What edits to a nanobody did to its predicted grip on ribosomal protein uL22

Our target was the bacterial large ribosomal subunit protein uL22, and the binder was a nanobody; residues are numbered sequentially along each chain.
Target sequence: MPYPSTHRFARIAPRKARLVADMIRGLPVDEAMTALQFSPKRAAWYYKAVLKTAIANAEEADADLSRLFVQESRADEGPTMKRFQPKDRGRAHPIMKRSSHLHIVLDERN
Starting nanobody, our first parent sequence: QVQLQESGGGLVQAGGSLRLSCAASGSVSSDSVMGWYRQAPGKQREFVAISFLGIIVYAGSVKGRFTISRDNAKNTVYLQMNSLEPEDTAVYYCNVKQEGAEYWGQGTQVTVSA

Folding the sequences together gives this model.
């Protein structure tokens, strides 16, 4: 039975998040957690939280944690906020702040 | 599009060594995830090792015996397999992940006899 978890509105661009999503896809959950712990990428912090939640949900459902692996990990594009960064006194410079919805699905390996 | 070509498989006695190679052609990013998976007869494909931006992860069953390495200039990933056991017998697949896409090689057979 799959065990999904989502973190909506993560303040990270989808392209940057997908680097980390790619890293953990297909790994057993213990190896995925280890890889996230050693990654300096900011997205790793978000994916650690999502993975921990998915593991907790699987544990509550009495899943065999030794057989859990990352079946799916992806980052969907979230809202983009237009922000104005001060550049010169009295004049703002527009910048785009991207966000992501981060997904993990765990499943048991047969 | 990425195309993968494995080589280096074969038959070896228990305790022996093999070195697998996987050359990637096409547009491969330096921040792609390159790795190895294996599938034994009657079993599901399982993770063996990955390399991503200097981060290396191994499956528990191969730690200390297998070593993954990567040559970004040649877009090639290697798997040095030492102290081989009959349980390592499988088809070994090269895998590349980048930008949400996933690419697989055709596999190379590794057979470890007692």
């Amino acid at each position: 039975m799959p065990y999904p978890s989502t973190h909506r509105f993560a303040r990270i661009a989808p392209r940057k998040a997908r680097l980390v999503a790619d890293m953990i896809r297909g790994l057993p959950v213990d190896e995925a957690m280890t890889a996230l712990q050693f990654s300096p990428k900011r997205a790793a912090w978000y994916y650690k939280a999502v993975l921990k939640t998915a593991i907790a949900n699987a544990e509550e459902a009495d899943a065999d944690l030794s057989r859990l692996f990352v079946q799916e990990s992806r980052a969907d594009e979230g809202p983009t906020m237009k922000r104005f960064q001060p550049k010169d006194r009295g004049r703002a410079h527009p910048i785009m702040k991207r966000s992501s919805h981060l997904h993990i699905v765990l499943d048991e390996r047969n | 599009q990425v195309q993968l070509q494995e080589s280096g498989g074969g038959l070896v006695q228990a305790g022996g060594s093999l070195r697998l190679s996987c050359a990637a052609s096409g547009s491969v990013s330096s921040d792609s995830v390159m790795g190895w998976y294996r599938q034994a007869p009657g079993k599901q494909r399982e993770f063996v090792a990955i390399s991503f931006l200097g981060i290396i992860v191994y499956a528990g069953s191969v730690k200390g015996r297998f070593t993954i390495s990567r040559d970004n200039a040649k877009n090639t990933v290697y798997l040095q397999m030492n102290s081989l056991e009959p349980e390592d017998t499988a088809v070994y697949y090269c895998n590349v992940k980048q930008e949400g896409a996933e690419y697989w090689g055709q596999g190379t057979q590794v057979t470890v006899s007692a």
Everything I report here, structures and binding effects alike, was computed, nothing was measured, and whether any of these designs really binds is unknown.

In trial 1 we looked at G100K, in the third binding loop, CDR3. Predicted call: much weaker binding. In the parent sequence's model, the binder's Gly100 used its backbone to hydrogen-bond the target's Asp22. With lysine there, the model no longer placed the complex with any confidence, so its contacts can't be read. My inference is size: glycine has no side chain, and a long lysine probably had no room so close to the target. The parent sequence stayed as it was.

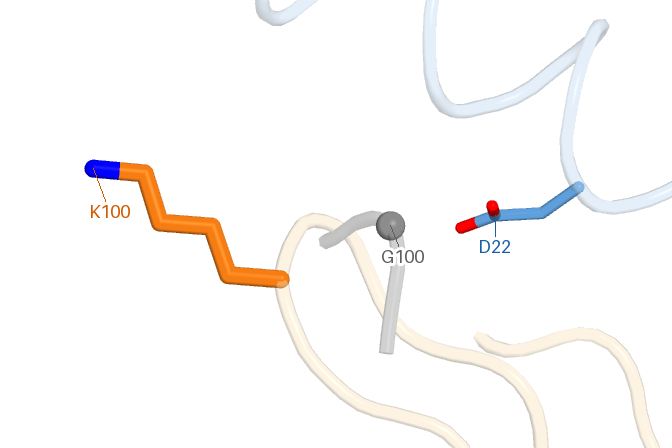
Close-up of G100K laid onto the earlier design's pose, with the old side chain in gray, the new one in orange and the target's Asp22 in blue. The close-ups each come from a single predicted structure, whose polar contacts are dashed; the text counts only contacts that most of the models share.

Trial 2 was D31R on the binder, in CDR1: predicted binding about flat against the parent sequence. Asp31 had rested against the target's Leu19, and in the model Arg31 did the same. That is a complete reversal of charge with next to no predicted effect, perhaps because the one contact here was with an uncharged leucine. The replacement was not kept.

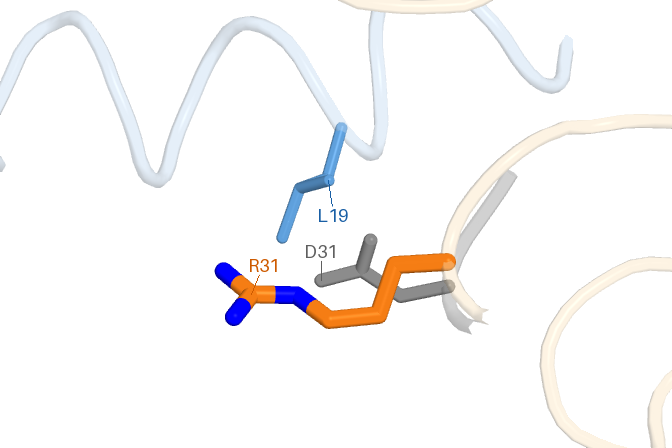
Close-up of D31R beside the target's Leu19.

Trial 3 went back to CDR3 with A101L. All told, this variant was predicted to bind the target more strongly, and it became the new parent sequence. The contacts explain little of that. Neither Ala101 nor Leu101 held a steady contact with the target. The one gain was at a distance, where the binder's Ile55, in CDR2, now also packed against the target's Phe38. Any benefit from Leu101 itself would have to be indirect, and the model doesn't show how.

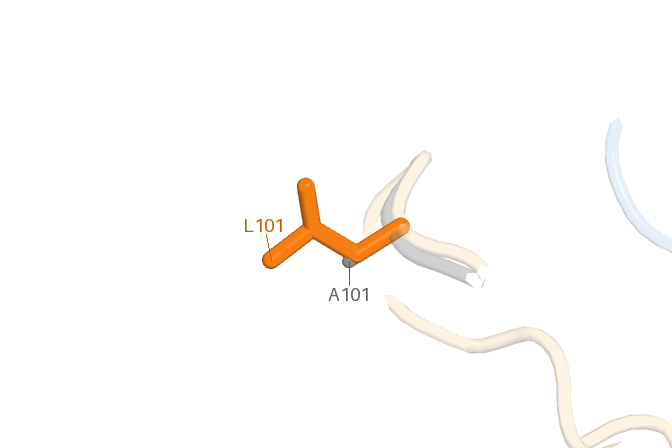
Close-up of A101L, where no target residue lies close enough to be drawn.

Trial 4 tested E99H, also in CDR3. With it in place, the target was predicted to be engaged far worse than by the parent sequence. Glu99 had been hydrogen-bonding the target's Asp22 through its backbone, not through its acidic side chain. The histidine variant gave no reliable placement on the target, so we can't follow that bond. A plausible reason is that the bulky aromatic ring didn't suit a stretch of loop held close to the target by its backbone. We kept the parent sequence.

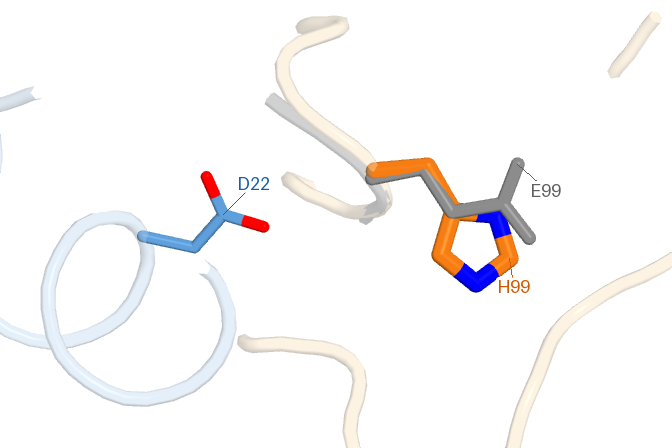
Close-up of E99H laid onto the earlier design's pose, with the target's Asp22.

Trial 5 was I50V, in CDR2. Should it be made, the prediction went, recognition of the target would deteriorate. Ile50 had packed against the target's Leu27. Valine is just as greasy but one carbon smaller, and in the model it made only slight contact with that leucine. The likely reason is simply lost packing: the character of the side chain was right, but there was too little of it. Isoleucine stayed.

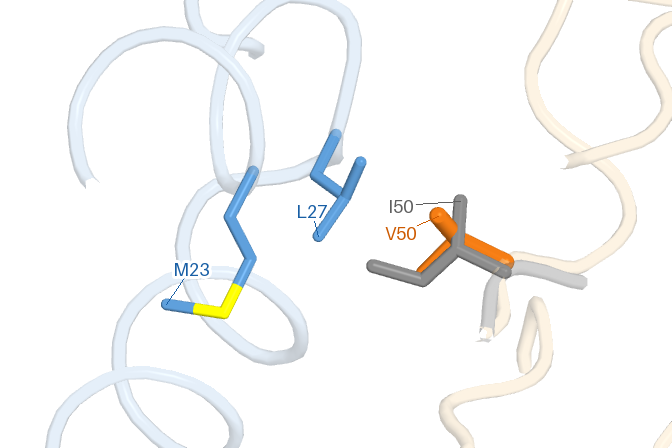
Close-up of I50V near the target's Met23 and Leu27.

In trial 6 we looked at two replacements made together, F52Y in CDR2 and Q98N in CDR3. Predicted call: weaker binding. On contacts alone you wouldn't have guessed it. Tyr52 still packed on the target's Leu19 and Met23, as Phe52 had, and residue 98 made only a glancing contact with Asp22 both before and after. There were even gains: the binder's Tyr37 packed on Gly26, and its Glu99 formed a salt bridge with Arg15. So the contacts don't explain the loss, and since the two changes came as a pair, neither can be blamed alone. Neither went forward.

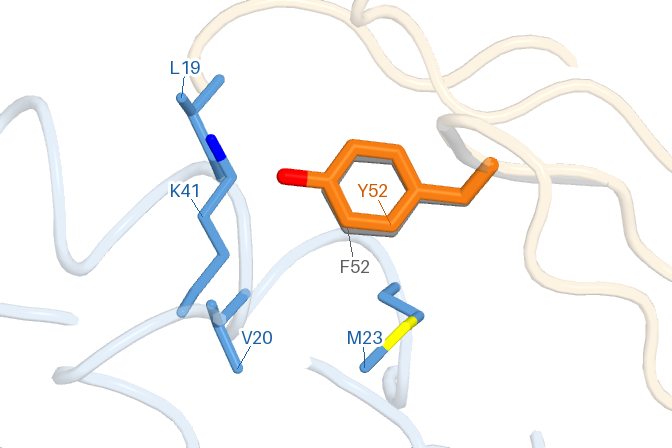
Close-up of F52Y, with the target's Leu19, Val20, Met23 and Lys41.

Trial 7 was V57D on the binder, at the end of CDR2: predicted binding far down against the parent sequence. Val57 had packed on the target's Glu31 and Ala35. With aspartate, the model lost its confidence in how the two proteins fit together. Here the chemistry offers a ready inference: the replacement put a negative charge beside the target's own negatively charged Glu31, and gave up a greasy contact with Ala35 as well. Valine stayed.

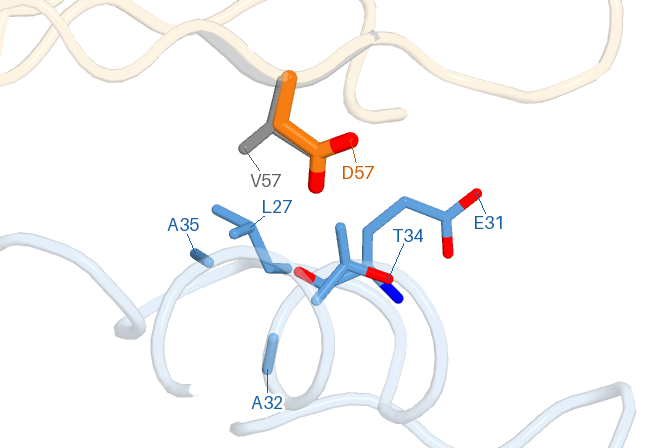
Close-up of V57D laid onto the earlier design's pose, with the target's Leu27, Glu31, Ala32, Thr34 and Ala35.

Trial 8 was I55F, again in CDR2. All told, this variant was predicted to bind the target much more weakly. Ile55 had been packing on the target's Phe38 and Ser39, and you might have hoped that an aromatic ring would pair well with that phenylalanine. Instead, no trustworthy arrangement of the complex came out. Phenylalanine is larger than isoleucine, so the likeliest reading is that this spot was already filled. The parent sequence was unchanged.

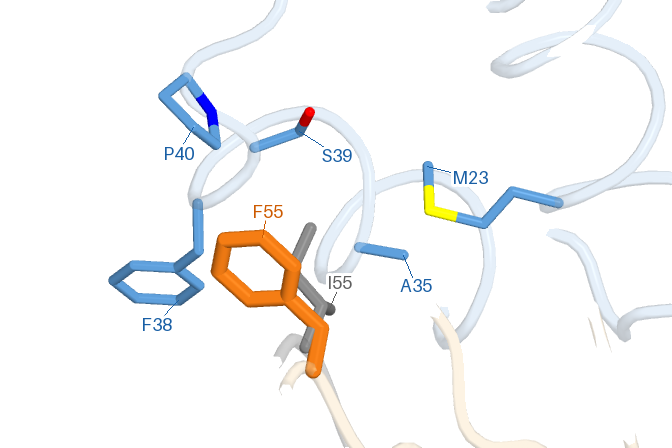
Close-up of I55F, with the target's Met23, Ala35, Phe38, Ser39 and Pro40.

Trial 9 was E102D, in CDR3, about as small a change as you can make. With it in place, the target was predicted to be engaged far better than by the parent sequence, and it was carried forward. Glu102 had made only passing contact with the target's Arg25, whereas Asp102 formed a salt bridge with it. Both residues are acids, so the charge was there all along; the inference is that the shorter side chain placed it better. The binder's Tyr37 also gained packing on Gly26.

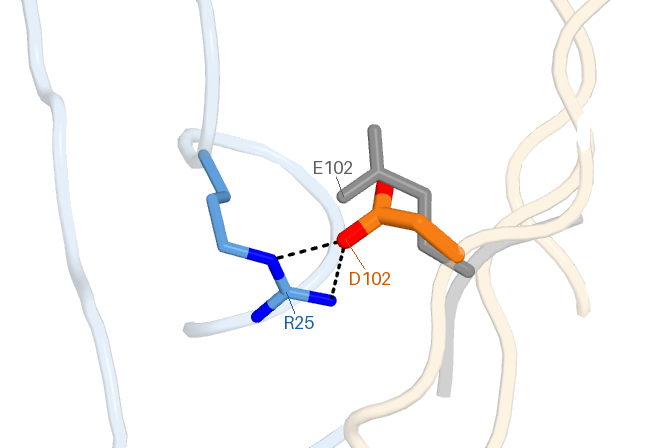
Close-up of E102D, with the target's Arg25.

Trial 10 returned to position 99 with E99N. Should it be made, recognition of the target was predicted to continue more or less unaltered. Asn99 kept the backbone hydrogen bond to the target's Asp22. That makes sense if the backbone does the work here: the acid could be given up so long as its substitute was small enough to leave the loop alone, which fits the trouble we had with histidine. With nothing clearly gained, glutamate stayed.

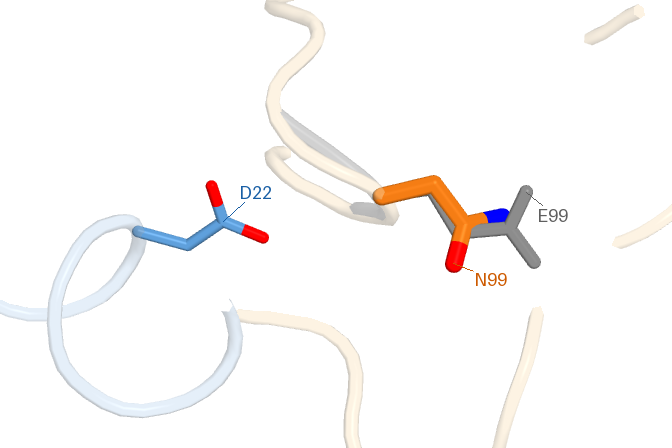
Close-up of E99N, with the target's Asp22.

In trial 11 we looked at another pair, V33Y in CDR1 and D102I in CDR3. Predicted call: much weaker binding. Val33 had packed on the target's Asp22 and Met23, and Asp102 held the salt bridge to Arg25. With both replaced, the model offered no dependable pose. Isoleucine has no charge to offer Arg25, so losing that salt bridge is a likely part of the story, but the larger tyrosine may have done harm too, and this trial can't separate them. Both were dropped.

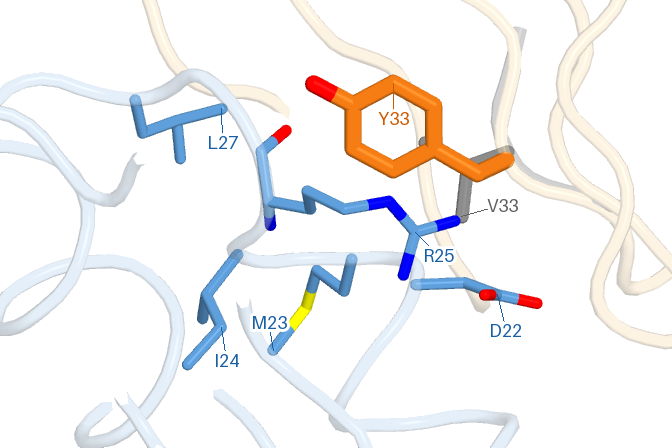
Close-up of V33Y laid onto the earlier design's pose, with the target's Asp22, Met23, Ile24, Arg25 and Leu27.

Trial 12 was D31N on the binder, back in CDR1: predicted binding down against the parent sequence. Asn31 still packed on the target's Leu19, just as Asp31 had. It is tempting to blame the missing negative charge, but arginine lacked that charge too and came out about level, albeit in an earlier parent sequence. So I'd leave this one open: the contacts don't explain it. Aspartate stayed.

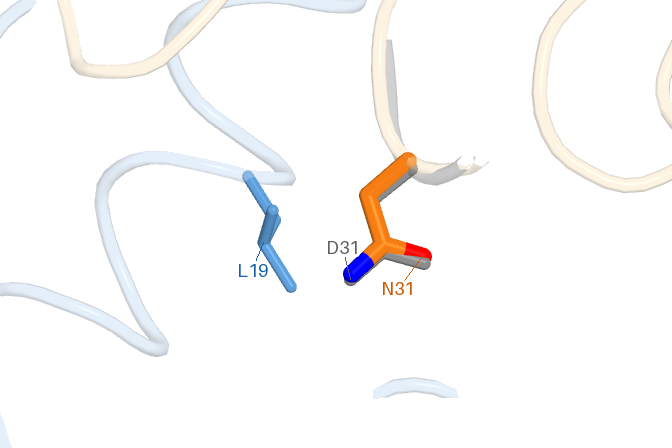
Close-up of D31N beside the target's Leu19.

Trial 13 kept to the same position with D31W. All told, this variant was predicted to bind the target much more weakly. Once more the packing on the target's Leu19 survived in the model, so that contact clearly wasn't enough to secure good predicted binding. Tryptophan is by far the bulkiest side chain we had tried there, and crowding is a reasonable guess, though the contacts don't demonstrate it. The parent sequence stood.

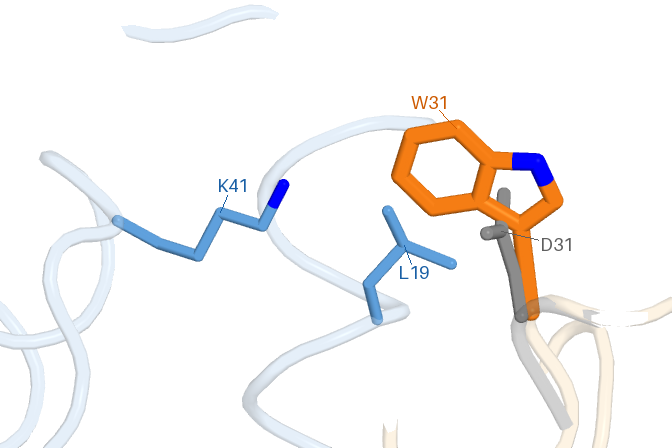
Close-up of D31W, with the target's Leu19 and Lys41.

Trial 14 combined D31E in CDR1 with L53E in CDR2. With both in place, the target was predicted to be engaged better than by the parent sequence, and the pair was carried forward. Glu31 kept its packing on the target's Leu19 and added a salt bridge with Arg15. Leu53 had only skimmed Lys41, while Glu53 formed a salt bridge with it, and the neighboring Phe52 now packed on that lysine too. The inference is straightforward charge pairing, two acids meeting two basic residues. How much each one contributed we can't say, because they were never tried apart.

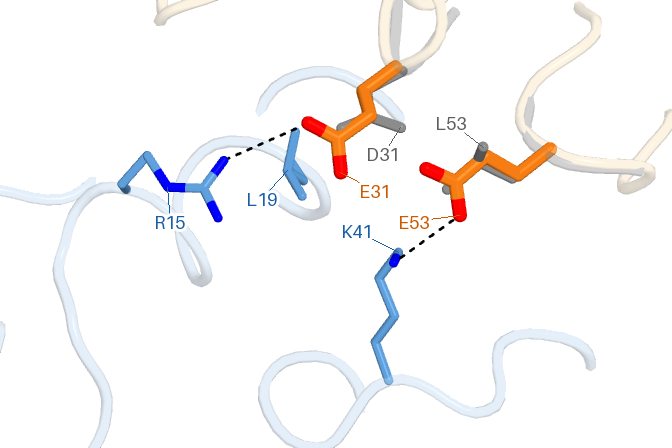
Close-up of D31E and L53E, with the target's Arg15, Leu19 and Lys41.

Trial 15 was K97W, in CDR3. Should it be made, recognition of the target was predicted to deteriorate badly. Lys97 had been busy: it packed on the target's Asp22 and Arg25, and its side chain hydrogen-bonded the backbone of Arg25. With tryptophan, the computed complex was too uncertain to interpret. The likely reason is that a large, uncharged ring could not stand in for a slim, positively charged chain sitting next to the acidic Asp22. Lysine stayed.

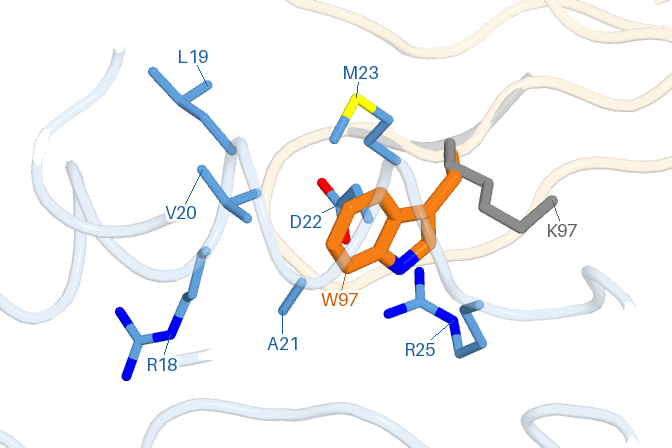
Close-up of K97W laid onto the earlier design's pose, with the target's Arg18, Leu19, Val20, Ala21, Asp22, Met23 and Arg25.

In trial 16 we looked at D102Q, this time with nothing else changed. Predicted call: much weaker binding. Asp102 had its salt bridge with the target's Arg25; glutamine is polar but uncharged, and the variant no longer settled into a believable pose. That points to the negative charge itself as what mattered, since polarity alone didn't rescue the position. It also makes the loss of Asp102 a stronger suspect in the earlier pairing with V33Y, without clearing the tyrosine. Aspartate stayed.

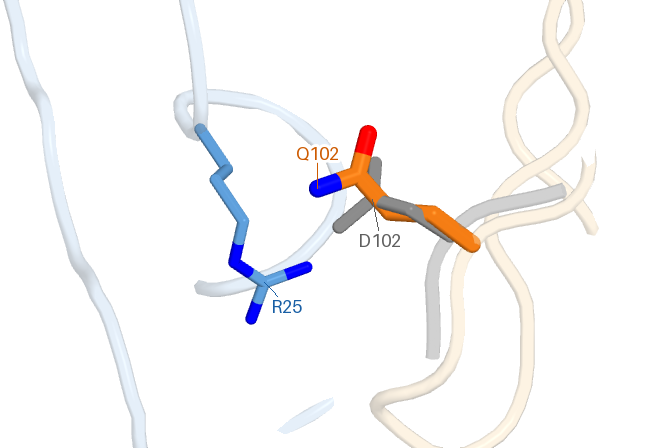
Close-up of D102Q, with the target's Arg25.

Trial 17 was L101Q on the binder: predicted binding about flat against the parent sequence. Leu101 by now brushed the target's Asp22 and Arg25, and Gln101 did no more than that. One contact went missing elsewhere, the packing of the binder's Glu46 on Arg109, with little predicted consequence. Swapping a greasy side chain for a polar one of similar length cost almost nothing, so greasiness at 101 probably wasn't essential. Leucine was kept.

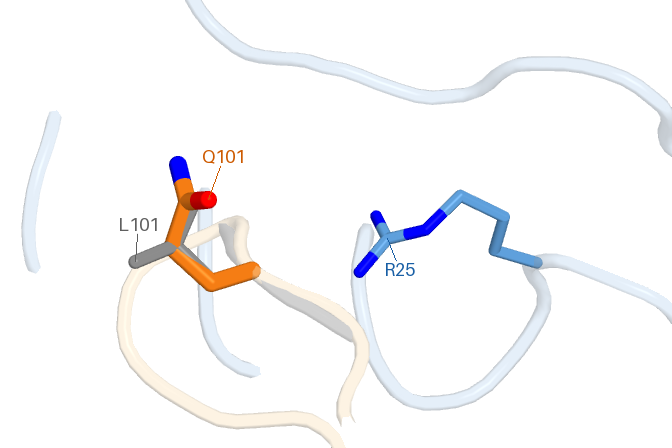
Close-up of L101Q, with the target's Arg25.

Trial 18 paired I50F in CDR2 with E99N in CDR3. All told, this variant was predicted to bind the target more weakly. Yet Phe50 touched more of the target than Ile50 had, packing on Met23 and Ala35 as well as Leu27, and Asn99 kept its backbone hydrogen bond to Asp22. Since E99N alone had been about neutral, suspicion falls on the phenylalanine, perhaps for its size, though the pair doesn't prove it. The parent sequence was left alone.

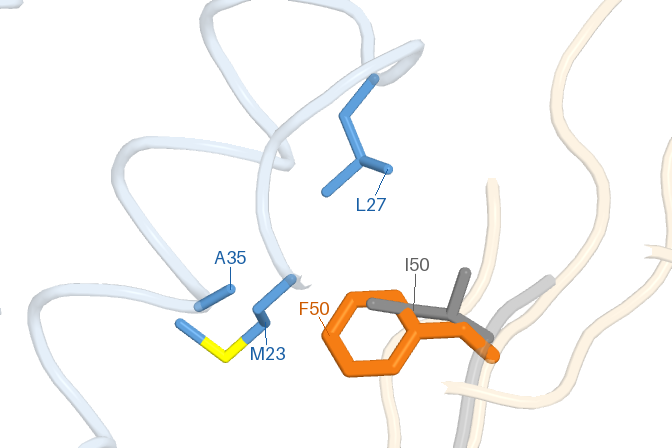
Close-up of I50F, with the target's Met23, Leu27 and Ala35.

That left the parent sequence from trial 14 as the best overall, carrying D31E, L53E, A101L and E102D, and predicted to bind far better than the starting nanobody.
Best design: QVQLQESGGGLVQAGGSLRLSCAASGSVSSESVMGWYRQAPGKQREFVAISFEGIIVYAGSVKGRFTISRDNAKNTVYLQMNSLEPEDTAVYYCNVKQEGLDYWGQGTQVTVSA

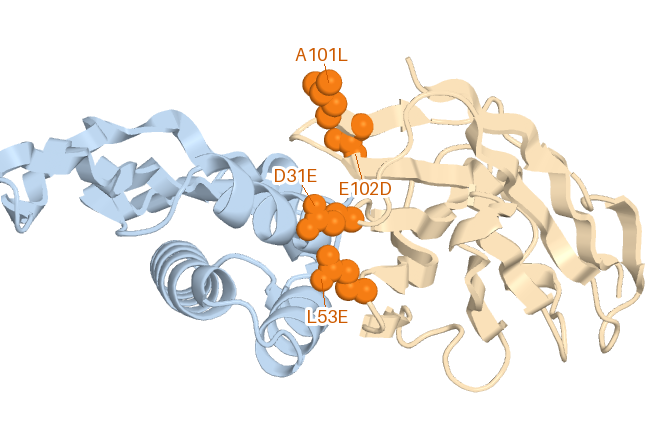
The whole final complex, with the target in pale blue, the binder in pale orange, and the side chains that differ from the start as orange spheres.

So what does this target want from a binder? The predictions favor a greasy center with well-placed charges around it. In the center, the binder's Val33, Ile50, Phe52, Ile55 and Val57 pack against target residues that include Leu19, Met23, Leu27, Ala35 and Phe38. They favor keeping these side chains greasy and close to their present size. At 50, valine looked too small, and phenylalanine did no better in its pairing. At 55, phenylalanine looked too big, and at 57 an acid beside Glu31 looked like a poor choice. The cases against tyrosine at 33 and 52 are weaker, because each was tried only alongside another change.

Around that center, the target offers basic residues, and the predictions favor meeting them with acids: aspartate at 102 for Arg25, and glutamate at 31 and 53 for Arg15 and Lys41, the last two supported only as a pair. Position 102 was the most exacting, with glutamate, the same charge on a longer chain, predicted to be much poorer than aspartate. Near the target's Asp22 the preference turns around, and lysine at 97 is the one to keep.

Next to it, 99 and 100 hold Asp22 through their backbones. The predictions favor leaving glycine at 100 and avoiding a bulky ring at 99, where glutamate and asparagine did about equally well. Position 101 is more forgiving, with leucine and glutamine nearly level. The framework residues Tyr37, Gln44, Glu46 and Phe47 also touch the target in the final model, but we never varied them, so their importance remains an open question.